# Substitutions in a minibinder against the Calx-beta domain of adhesion G-protein coupled receptor V1

The target was the Calx-beta domain of human adhesion G-protein coupled receptor V1.

Target sequence: KPYGVLSFNSVLFERTVIIDEDRISRYEEITVVRNGGTHGNVSANWVLTRNSTDPSPVTADIRPSSGVLHFAQGQMLATIPLTVVDDDLPEEAEAYLLQIL

Starting minibinder sequence: GEYLEVNSPAEVAALAAFIRAAIKDAKKKKRRAKIIILLNPDAEDGDTVPISVKRIIRDKDGDVVDEVNKNFRMSKEFLAEFLKLLKQ

Structure prediction before any mutation:
Amino acid sequence: KPYGVLSFNSVLFERTVIIDEDRISRYEEITVVRNGGTHGNVSANWVLTRNSTDPSPVTADIRPSSGVLHFAQGQMLATIPLTVVDDDLPEEAEAYLLQIL
Amino acid sequence: GEYLEVNSPAEVAALAAFIRAAIKDAKKKKRRAKIIILLNPDAEDGDTVPISVKRIIRDKDGDVVDEVNKNFRMSKEFLAEFLKLLKQ
Repeated sequence: KPYGVLSFNSVLFERTVIIDEDRISRYEEITVVRNGGTHGNVSANWVLTRNSTDPSPVTADIRPSSGVLHFAQGQMLATIPLTVVDDDLPEEAEAYLLQIL
Repeated sequence: GEYLEVNSPAEVAALAAFIRAAIKDAKKKKRRAKIIILLNPDAEDGDTVPISVKRIIRDKDGDVVDEVNKNFRMSKEFLAEFLKLLKQ
């Protein structure tokens, strides 16, 4: 397929950039790769949601919670920059779902 | 990356139990655990969906003390069950 298939492939890339400026946030880059072909411009929406019954916004813990990835003609890699917020509130068993739509 | 196959209800349950036990252990040690499940958008072949599970453990000061990525493949039905078992 000339347009490629998008996937999360973090094995080969630095996955953590820690921003220590305020001691309450950590920066995370999630790499998305375009496999099998890089013909054309492609874009994909992504969303981050909680996988729990917690009704609070996911952005209290990790932000942003949605966005658009853009790959130009021939571009193989793009990143989702996430900030993991540490707000002193304890959380039990928190799981999150990052999806490319 | 390399994906481990999850091909039975017992394997789904074992994976979910392993993740939940790791979270419980982190809490016991006054650490915070976040689990990010990365849904890869397409499997070009086959009936399984590739997923990556990222586990980040932080101490009480917010510093990362452990970070692990594991990759799995499972059917959409097993994925739905896995996510259900992880909910509180």

All structures and binding effects described here were predicted by computation, and none was measured in an experiment.

1. K27Y + I37W was predicted to bind more weakly than the starting design, which remained the parent. Binder K27, in helix 1, had formed a salt bridge with target E92, while I37, in strand 1, had paired its backbone with target Y96 and L98 and rested against L97. The mutant could not be placed reliably on the target, so its contacts were unknown and neither substitution could be singled out.

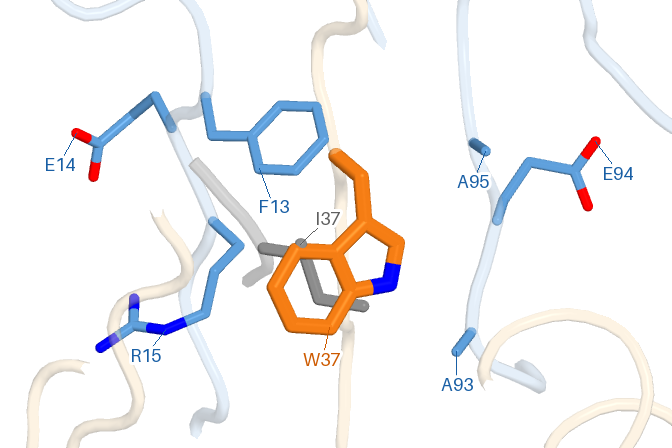
I37W near target F13, E14, R15 and A93 to A95, with the old binder laid onto the new pose, the old side chain gray, the new one orange and target residues blue. Dashes in these pictures mark polar contacts in a single prediction; the description keeps to bonds found in a majority of the models.

2. L38M greatly increased predicted affinity and became the parent. At this position in binder strand 1, leucine and methionine both packed against target F8, I30 and L98. Since the partners were unchanged, the gain may have come from fit: methionine is longer, unbranched and more flexible, and can adapt to an irregular hydrophobic surface. Elsewhere, binder S52 gained a hydrogen bond to the target F8 backbone, and binder R58 a salt bridge with target E28.

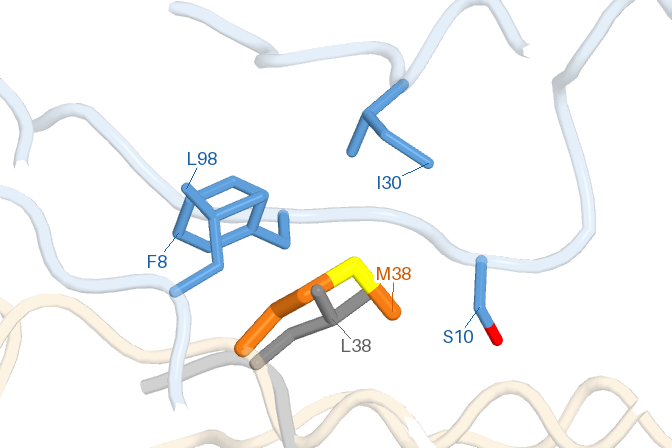
L38M among target F8, S10, I30 and L98.

3. N40G + E67T left predicted affinity about the same and was not kept. Binder N40, in a loop, had hydrogen-bonded to the backbone of target L6 and touched I100. Binder E67, in strand 3, had lain against target F13 and formed a salt bridge with R15. Both smaller replacements only grazed the target. New interactions, including a salt bridge from binder K27 to target E91, may have offset the losses.

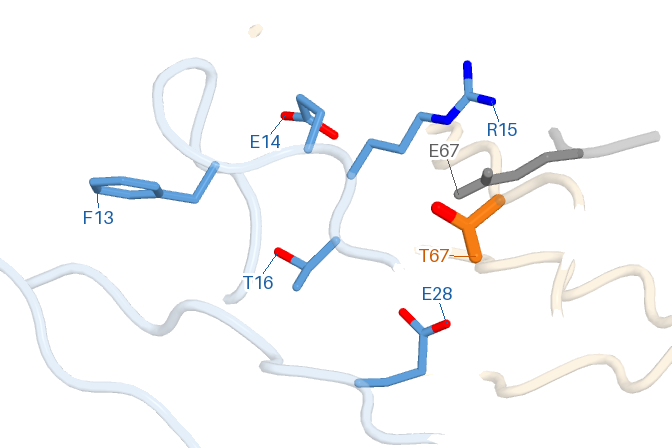
E67T beside target F13 to T16 and E28.

4. With P50Q, the modelled interface deteriorated sharply, and the parent was retained. The proline in binder strand 2 had only brushed target S7, and glutamine found no lasting partner, so local contacts did not explain the result. Proline restricts the backbone and may have supported the nearby structure, since the hydrogen bonds from binder L39 and N40 to the backbone of target I100 and L6 disappeared.

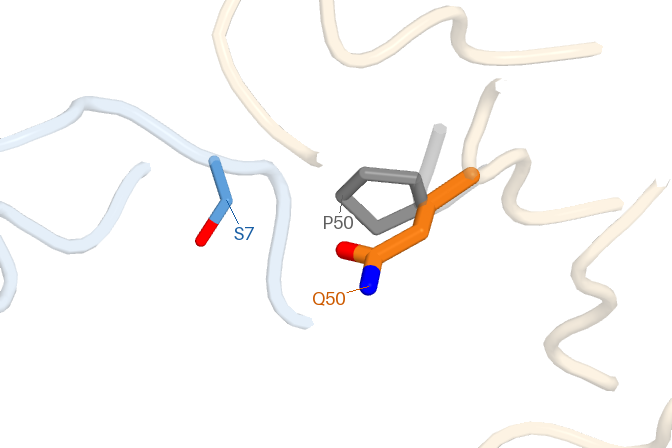
P50Q near target S7.

5. R32N + N40M was predicted to bind about as tightly as the parent and was set aside. In binder strand 1, residue 32 exchanged packing against target D86 for a hydrogen bond to E94. Methionine at binder position 40 gave up the hydrogen bond to target L6 but lay across L6, S7, F8 and I100. The binder also shifted on the target, apparently trading one set of contacts for another of similar worth.

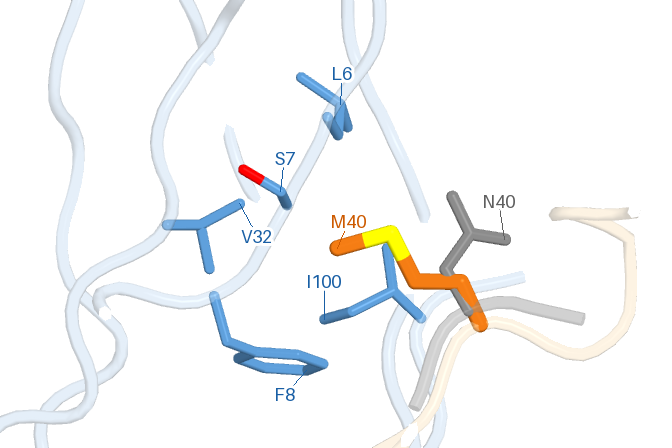
N40M among target L6, S7, F8, V32 and I100.

6. L39F raised predicted affinity slightly and was carried forward with L38M. This residue of binder strand 1 kept its backbone hydrogen bonds to target L98 and I100. Leucine had contacted target L97 and Q99, whereas phenylalanine leaned on Q99. The flat ring may have covered that surface a little better, although the contacts offered no clear reason for the gain.

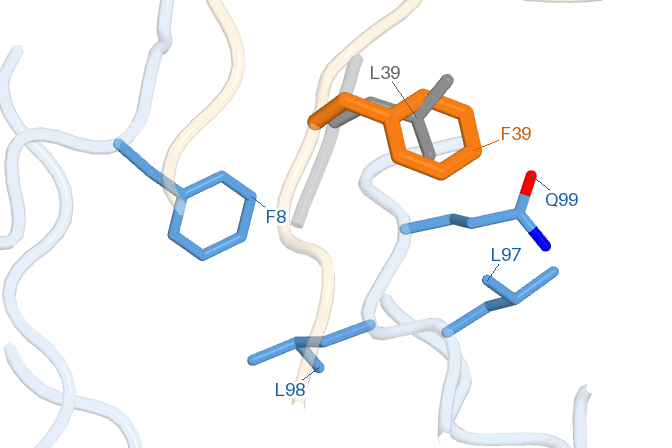
L39F beside target F8, L97, L98 and Q99.

7. N40G alone decreased predicted affinity, so the asparagine stayed. Without a side chain, this binder loop residue lost its hydrogen bond to the target L6 backbone and most of its contact with I100. Glycine may also have loosened the loop. The same substitution had been tolerated alongside E67T in the earlier parent, so its cost appeared to depend on the rest of the sequence.

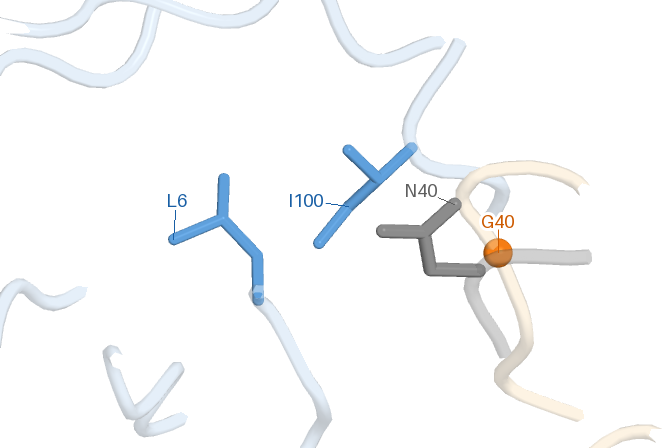
N40G near target L6 and I100.

8. K30M + F39I was predicted to bind much more weakly and was discarded. Binder loop residue 30, previously without a stable partner, now touched target E91. Isoleucine at binder position 39 preserved the backbone pairing with target L98 and I100 but packed against L97 instead of Q99. Losing the aromatic ring may have mattered, as may losing the salt bridge between binder R32 and target D86, but the two substitutions could not be separated.

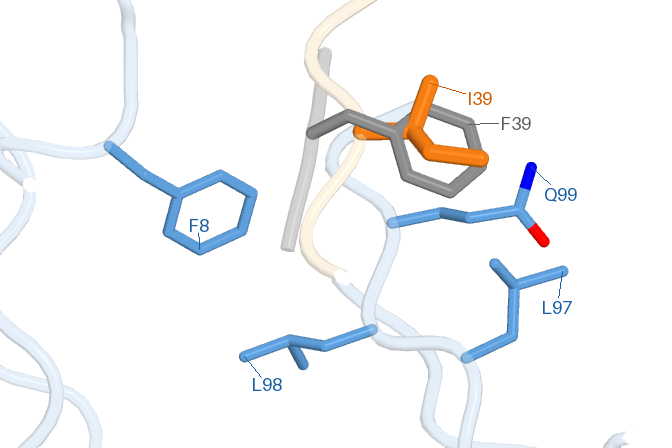
F39I beside target F8, L97, L98 and Q99.

9. Predicted affinity fell with M38I, and the parent kept its methionine. Isoleucine met the same target residues, F8, I30 and L98, so the difference probably lay in shape. It branches right beside the backbone and has less reach and freedom than methionine. Binder Y3 and S52 also lost their hydrogen bonds to the target F8 backbone.

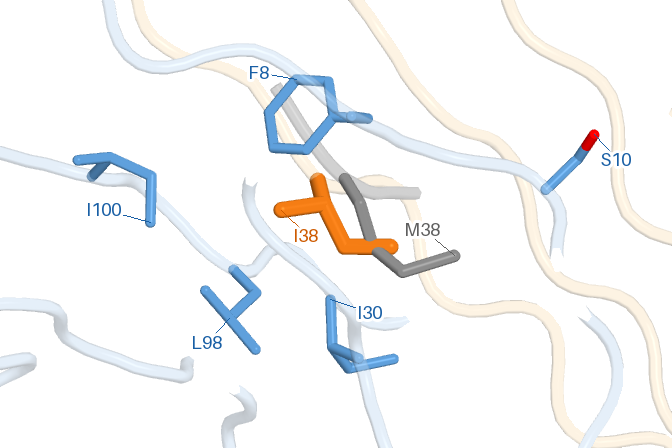
M38I among target F8, S10, I30, L98 and I100.

10. M38V caused a large decrease in predicted affinity and was rejected. Valine still touched target F8 and L98 but no longer reached I30. The binder shifted, and its I36 lost contact with target I62. A side chain that was both short and branched seemed unable to span the hydrophobic patch as methionine did.

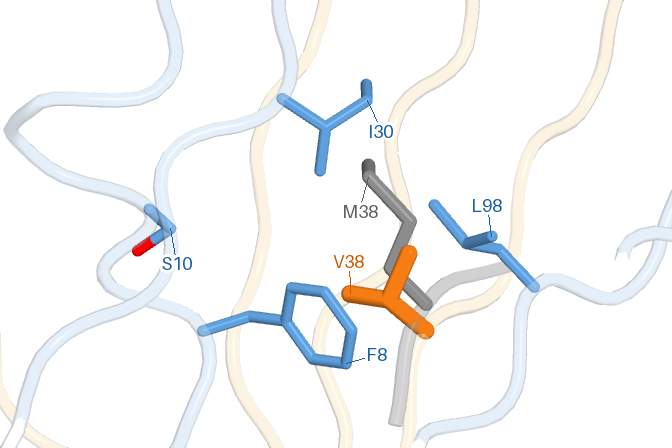
M38V among target F8, S10, I30 and L98.

11. With R20Q + L79F, the modelled interface improved, and this mutant became the parent. Binder position 20, in helix 1, had no persistent target contact before or after. In helix 2, L79 had likewise lacked one, and F79 only skimmed target L97. The effect may therefore have been indirect, and neither substitution could be credited alone. Elsewhere, binder K34 gained packing against target I62, while binder I56 packed against target E28 and R58 regained its salt bridge with that glutamate.

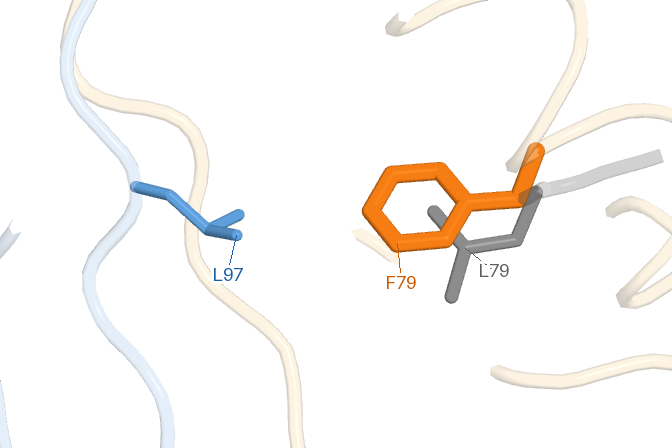
L79F near target L97.

12. K34R made no appreciable difference to predicted affinity, and the lysine was retained. In binder strand 1, K34 had lain along target I62, V84 and Y96 and paired its charge with E91. Arginine kept the contacts with V84 and Y96, moved the salt bridge to target E94 and hydrogen-bonded to the V85 backbone. Both residues offer a nonpolar stem and a positive tip, which probably suited this hydrophobic surface bordered by acidic groups.

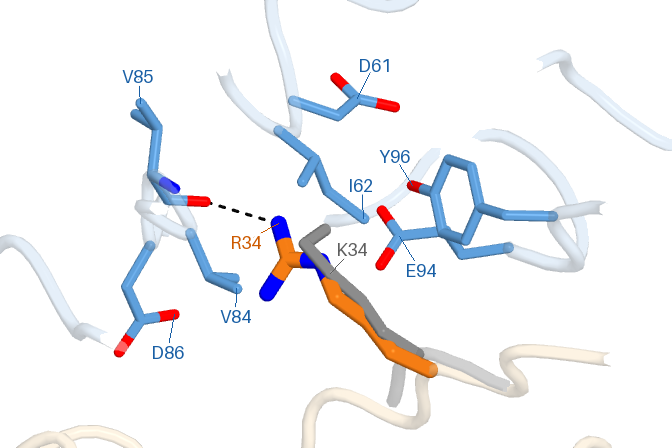
K34R among target I62, V84, V85, E94 and Y96.

13. I23A + A43L left the modelled interface about as good as before, and the parent stood. Binder I23, in helix 1, had made no stable target contact, and alanine came only marginally within reach of target A93. In a binder loop, A43 had lightly touched target V5, L6 and S7, whereas the larger leucine packed against V5 and S7. That added contact came with losses elsewhere, including the one between binder F39 and target L97.

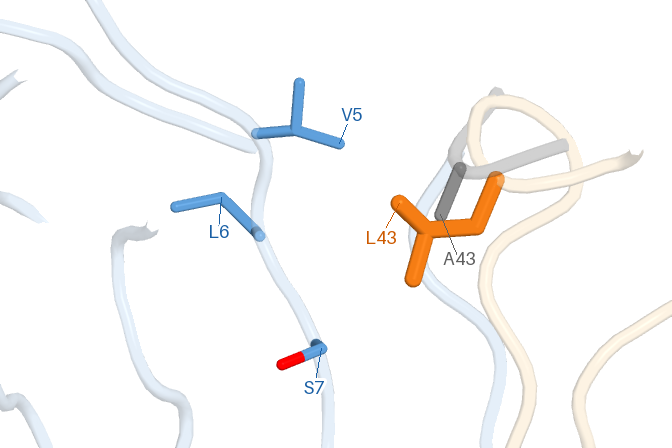
A43L beside target V5, L6 and S7.

14. For M38F + K70V, predicted affinity dropped steeply, and neither substitution was kept. In this parent, binder M38 reached target F13 as well as F8, I30 and L98, but phenylalanine missed F13. In binder strand 3, K70 had made a backbone hydrogen bond to target S10, which valine scarcely touched. A rigid ring may have fitted the patch less well than methionine, although the change at position 70 could also have been responsible.

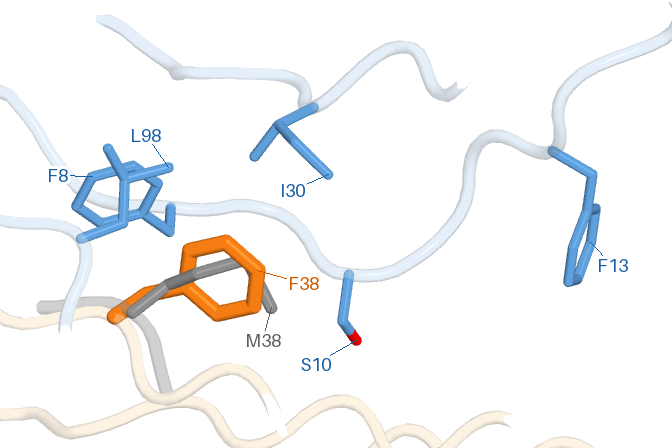
M38F among target F8, S10, F13, I30 and L98.

15. A43L by itself was predicted to bind far more weakly and was dropped. The binder leucine again packed against target V5 and S7, while binder K34 and I36 lost contact with target I62. Comparison with mutant 13, made from the same parent, suggested that I23A had offset the cost of the leucine, though the contacts did not show how. More packing at one position evidently did not guarantee a better interface.

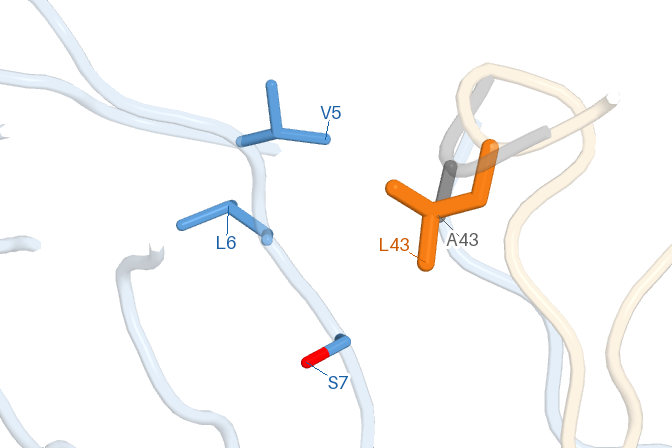
A43L with target V5, L6 and S7.

16. Predicted affinity was essentially unchanged by Y3W, which was not adopted. The tyrosine, near the binder's N terminus, had hydrogen-bonded to the target F8 backbone, whereas tryptophan made only glancing contact with F8. That bond therefore seemed dispensable, and its loss was unlikely to be the sole explanation for any earlier decline.

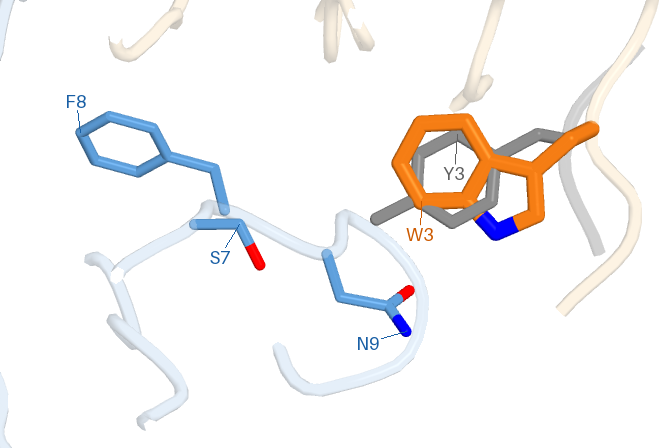
Y3W near target S7, F8 and N9.

17. The modelled interface deteriorated with P41T, and the proline was kept. In the loop after binder strand 1, P41 had rested on target Q99, which threonine hardly reached. The proline ring probably supplied both a packing surface and a restraint on the loop, and a more flexible, polar residue would have replaced neither well.

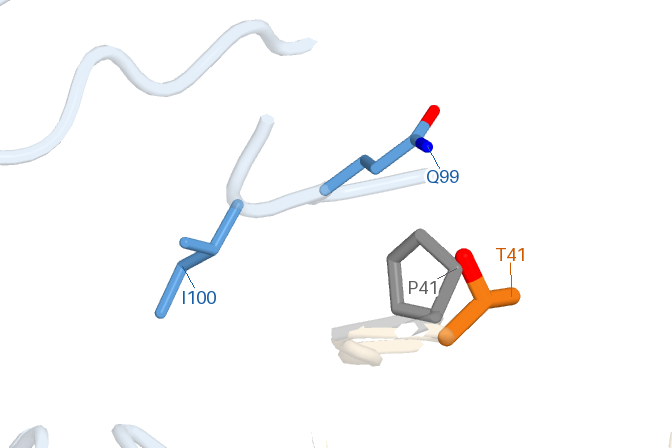
P41T beside target Q99 and I100.

18. V53T + D63Y lowered predicted affinity and was not carried forward. Binder V53, in strand 2, had been in faint contact with target S10, and threonine had no regular partner. Binder loop residue 63 traded a salt bridge with target R26 for packing against I19. The lost charge pair may have contributed, as may the lost backbone pairing between binder I35 and target E94, but neither substitution was tested alone.

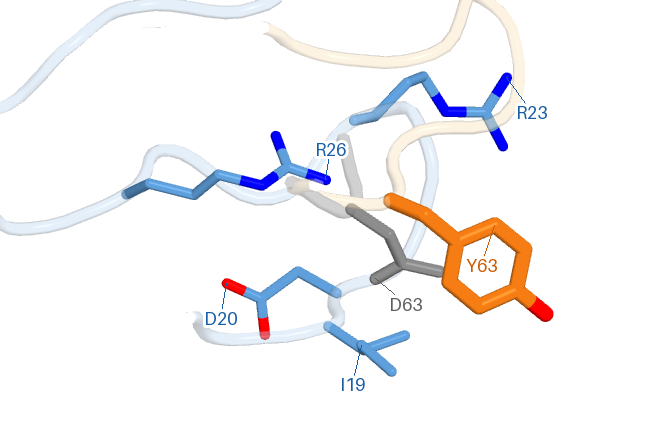
D63Y near target I19, D20, R23 and R26.

19. M38I, now made in the parent carrying R20Q + L79F, greatly decreased predicted affinity, and the parent was retained. Isoleucine contacted target F8, I30 and L98 but failed to reach F13, and binder S52 again lost its hydrogen bond to the target F8 backbone. As in mutant 9, a long, unbranched side chain appeared to suit this patch better.

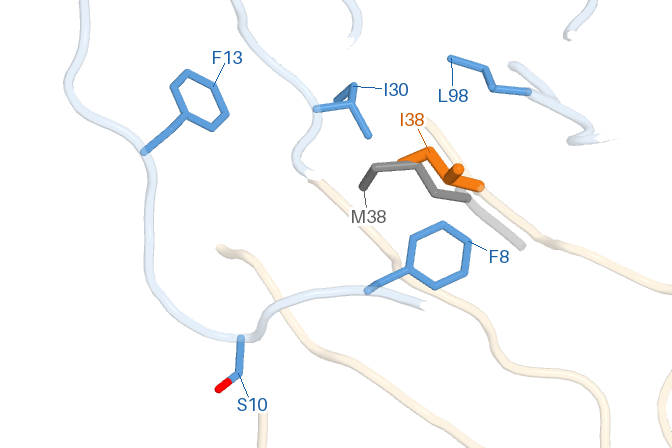
M38I among target F8, S10, F13, I30 and L98.

The best design overall was mutant 11, which carried R20Q + L38M + L39F + L79F. It was predicted to bind much more tightly than the starting design, with moderate confidence in its modelled interface.

Final sequence: GEYLEVNSPAEVAALAAFIQAAIKDAKKKKRRAKIIIMFNPDAEDGDTVPISVKRIIRDKDGDVVDEVNKNFRMSKEFFAEFLKLLKQ

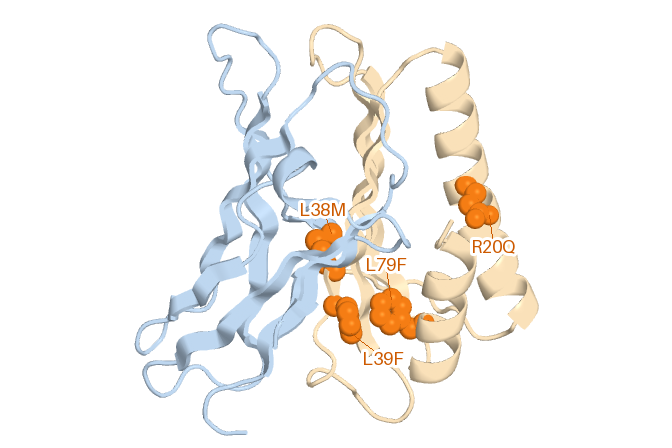
The final complex, with the target pale blue, the binder pale orange and the side chains that differ from the start as orange spheres.

The predictions favored a binder whose strand 1 paired with the target backbone, through binder I35, I37 and F39 opposite target E94, Y96, L98 and I100. The clearest side-chain preference was for methionine at binder position 38, facing target F8, F13, I30 and L98. Leucine, isoleucine and valine all fared worse there, as did phenylalanine in a double mutant. At position 39, phenylalanine had a slight edge over leucine. Q20 and F79 helped as a pair despite making little direct contact.

Around that strand, the favored design matched the target's charges. Binder R32 and K34 faced the acidic loop from target D86 to E91, with arginine serving about equally at position 34. Binder K54 and R58 paired with target E28, and binder D63 with target R26. The models also preferred proline at binder positions 41 and 50, asparagine over glycine at 40 and alanine over leucine at 43, although the last two preferences vanished in double mutants. Above all, they argued against short or branched side chains at position 38, and against replacing either of those prolines with a polar residue, even where it hardly touched the target.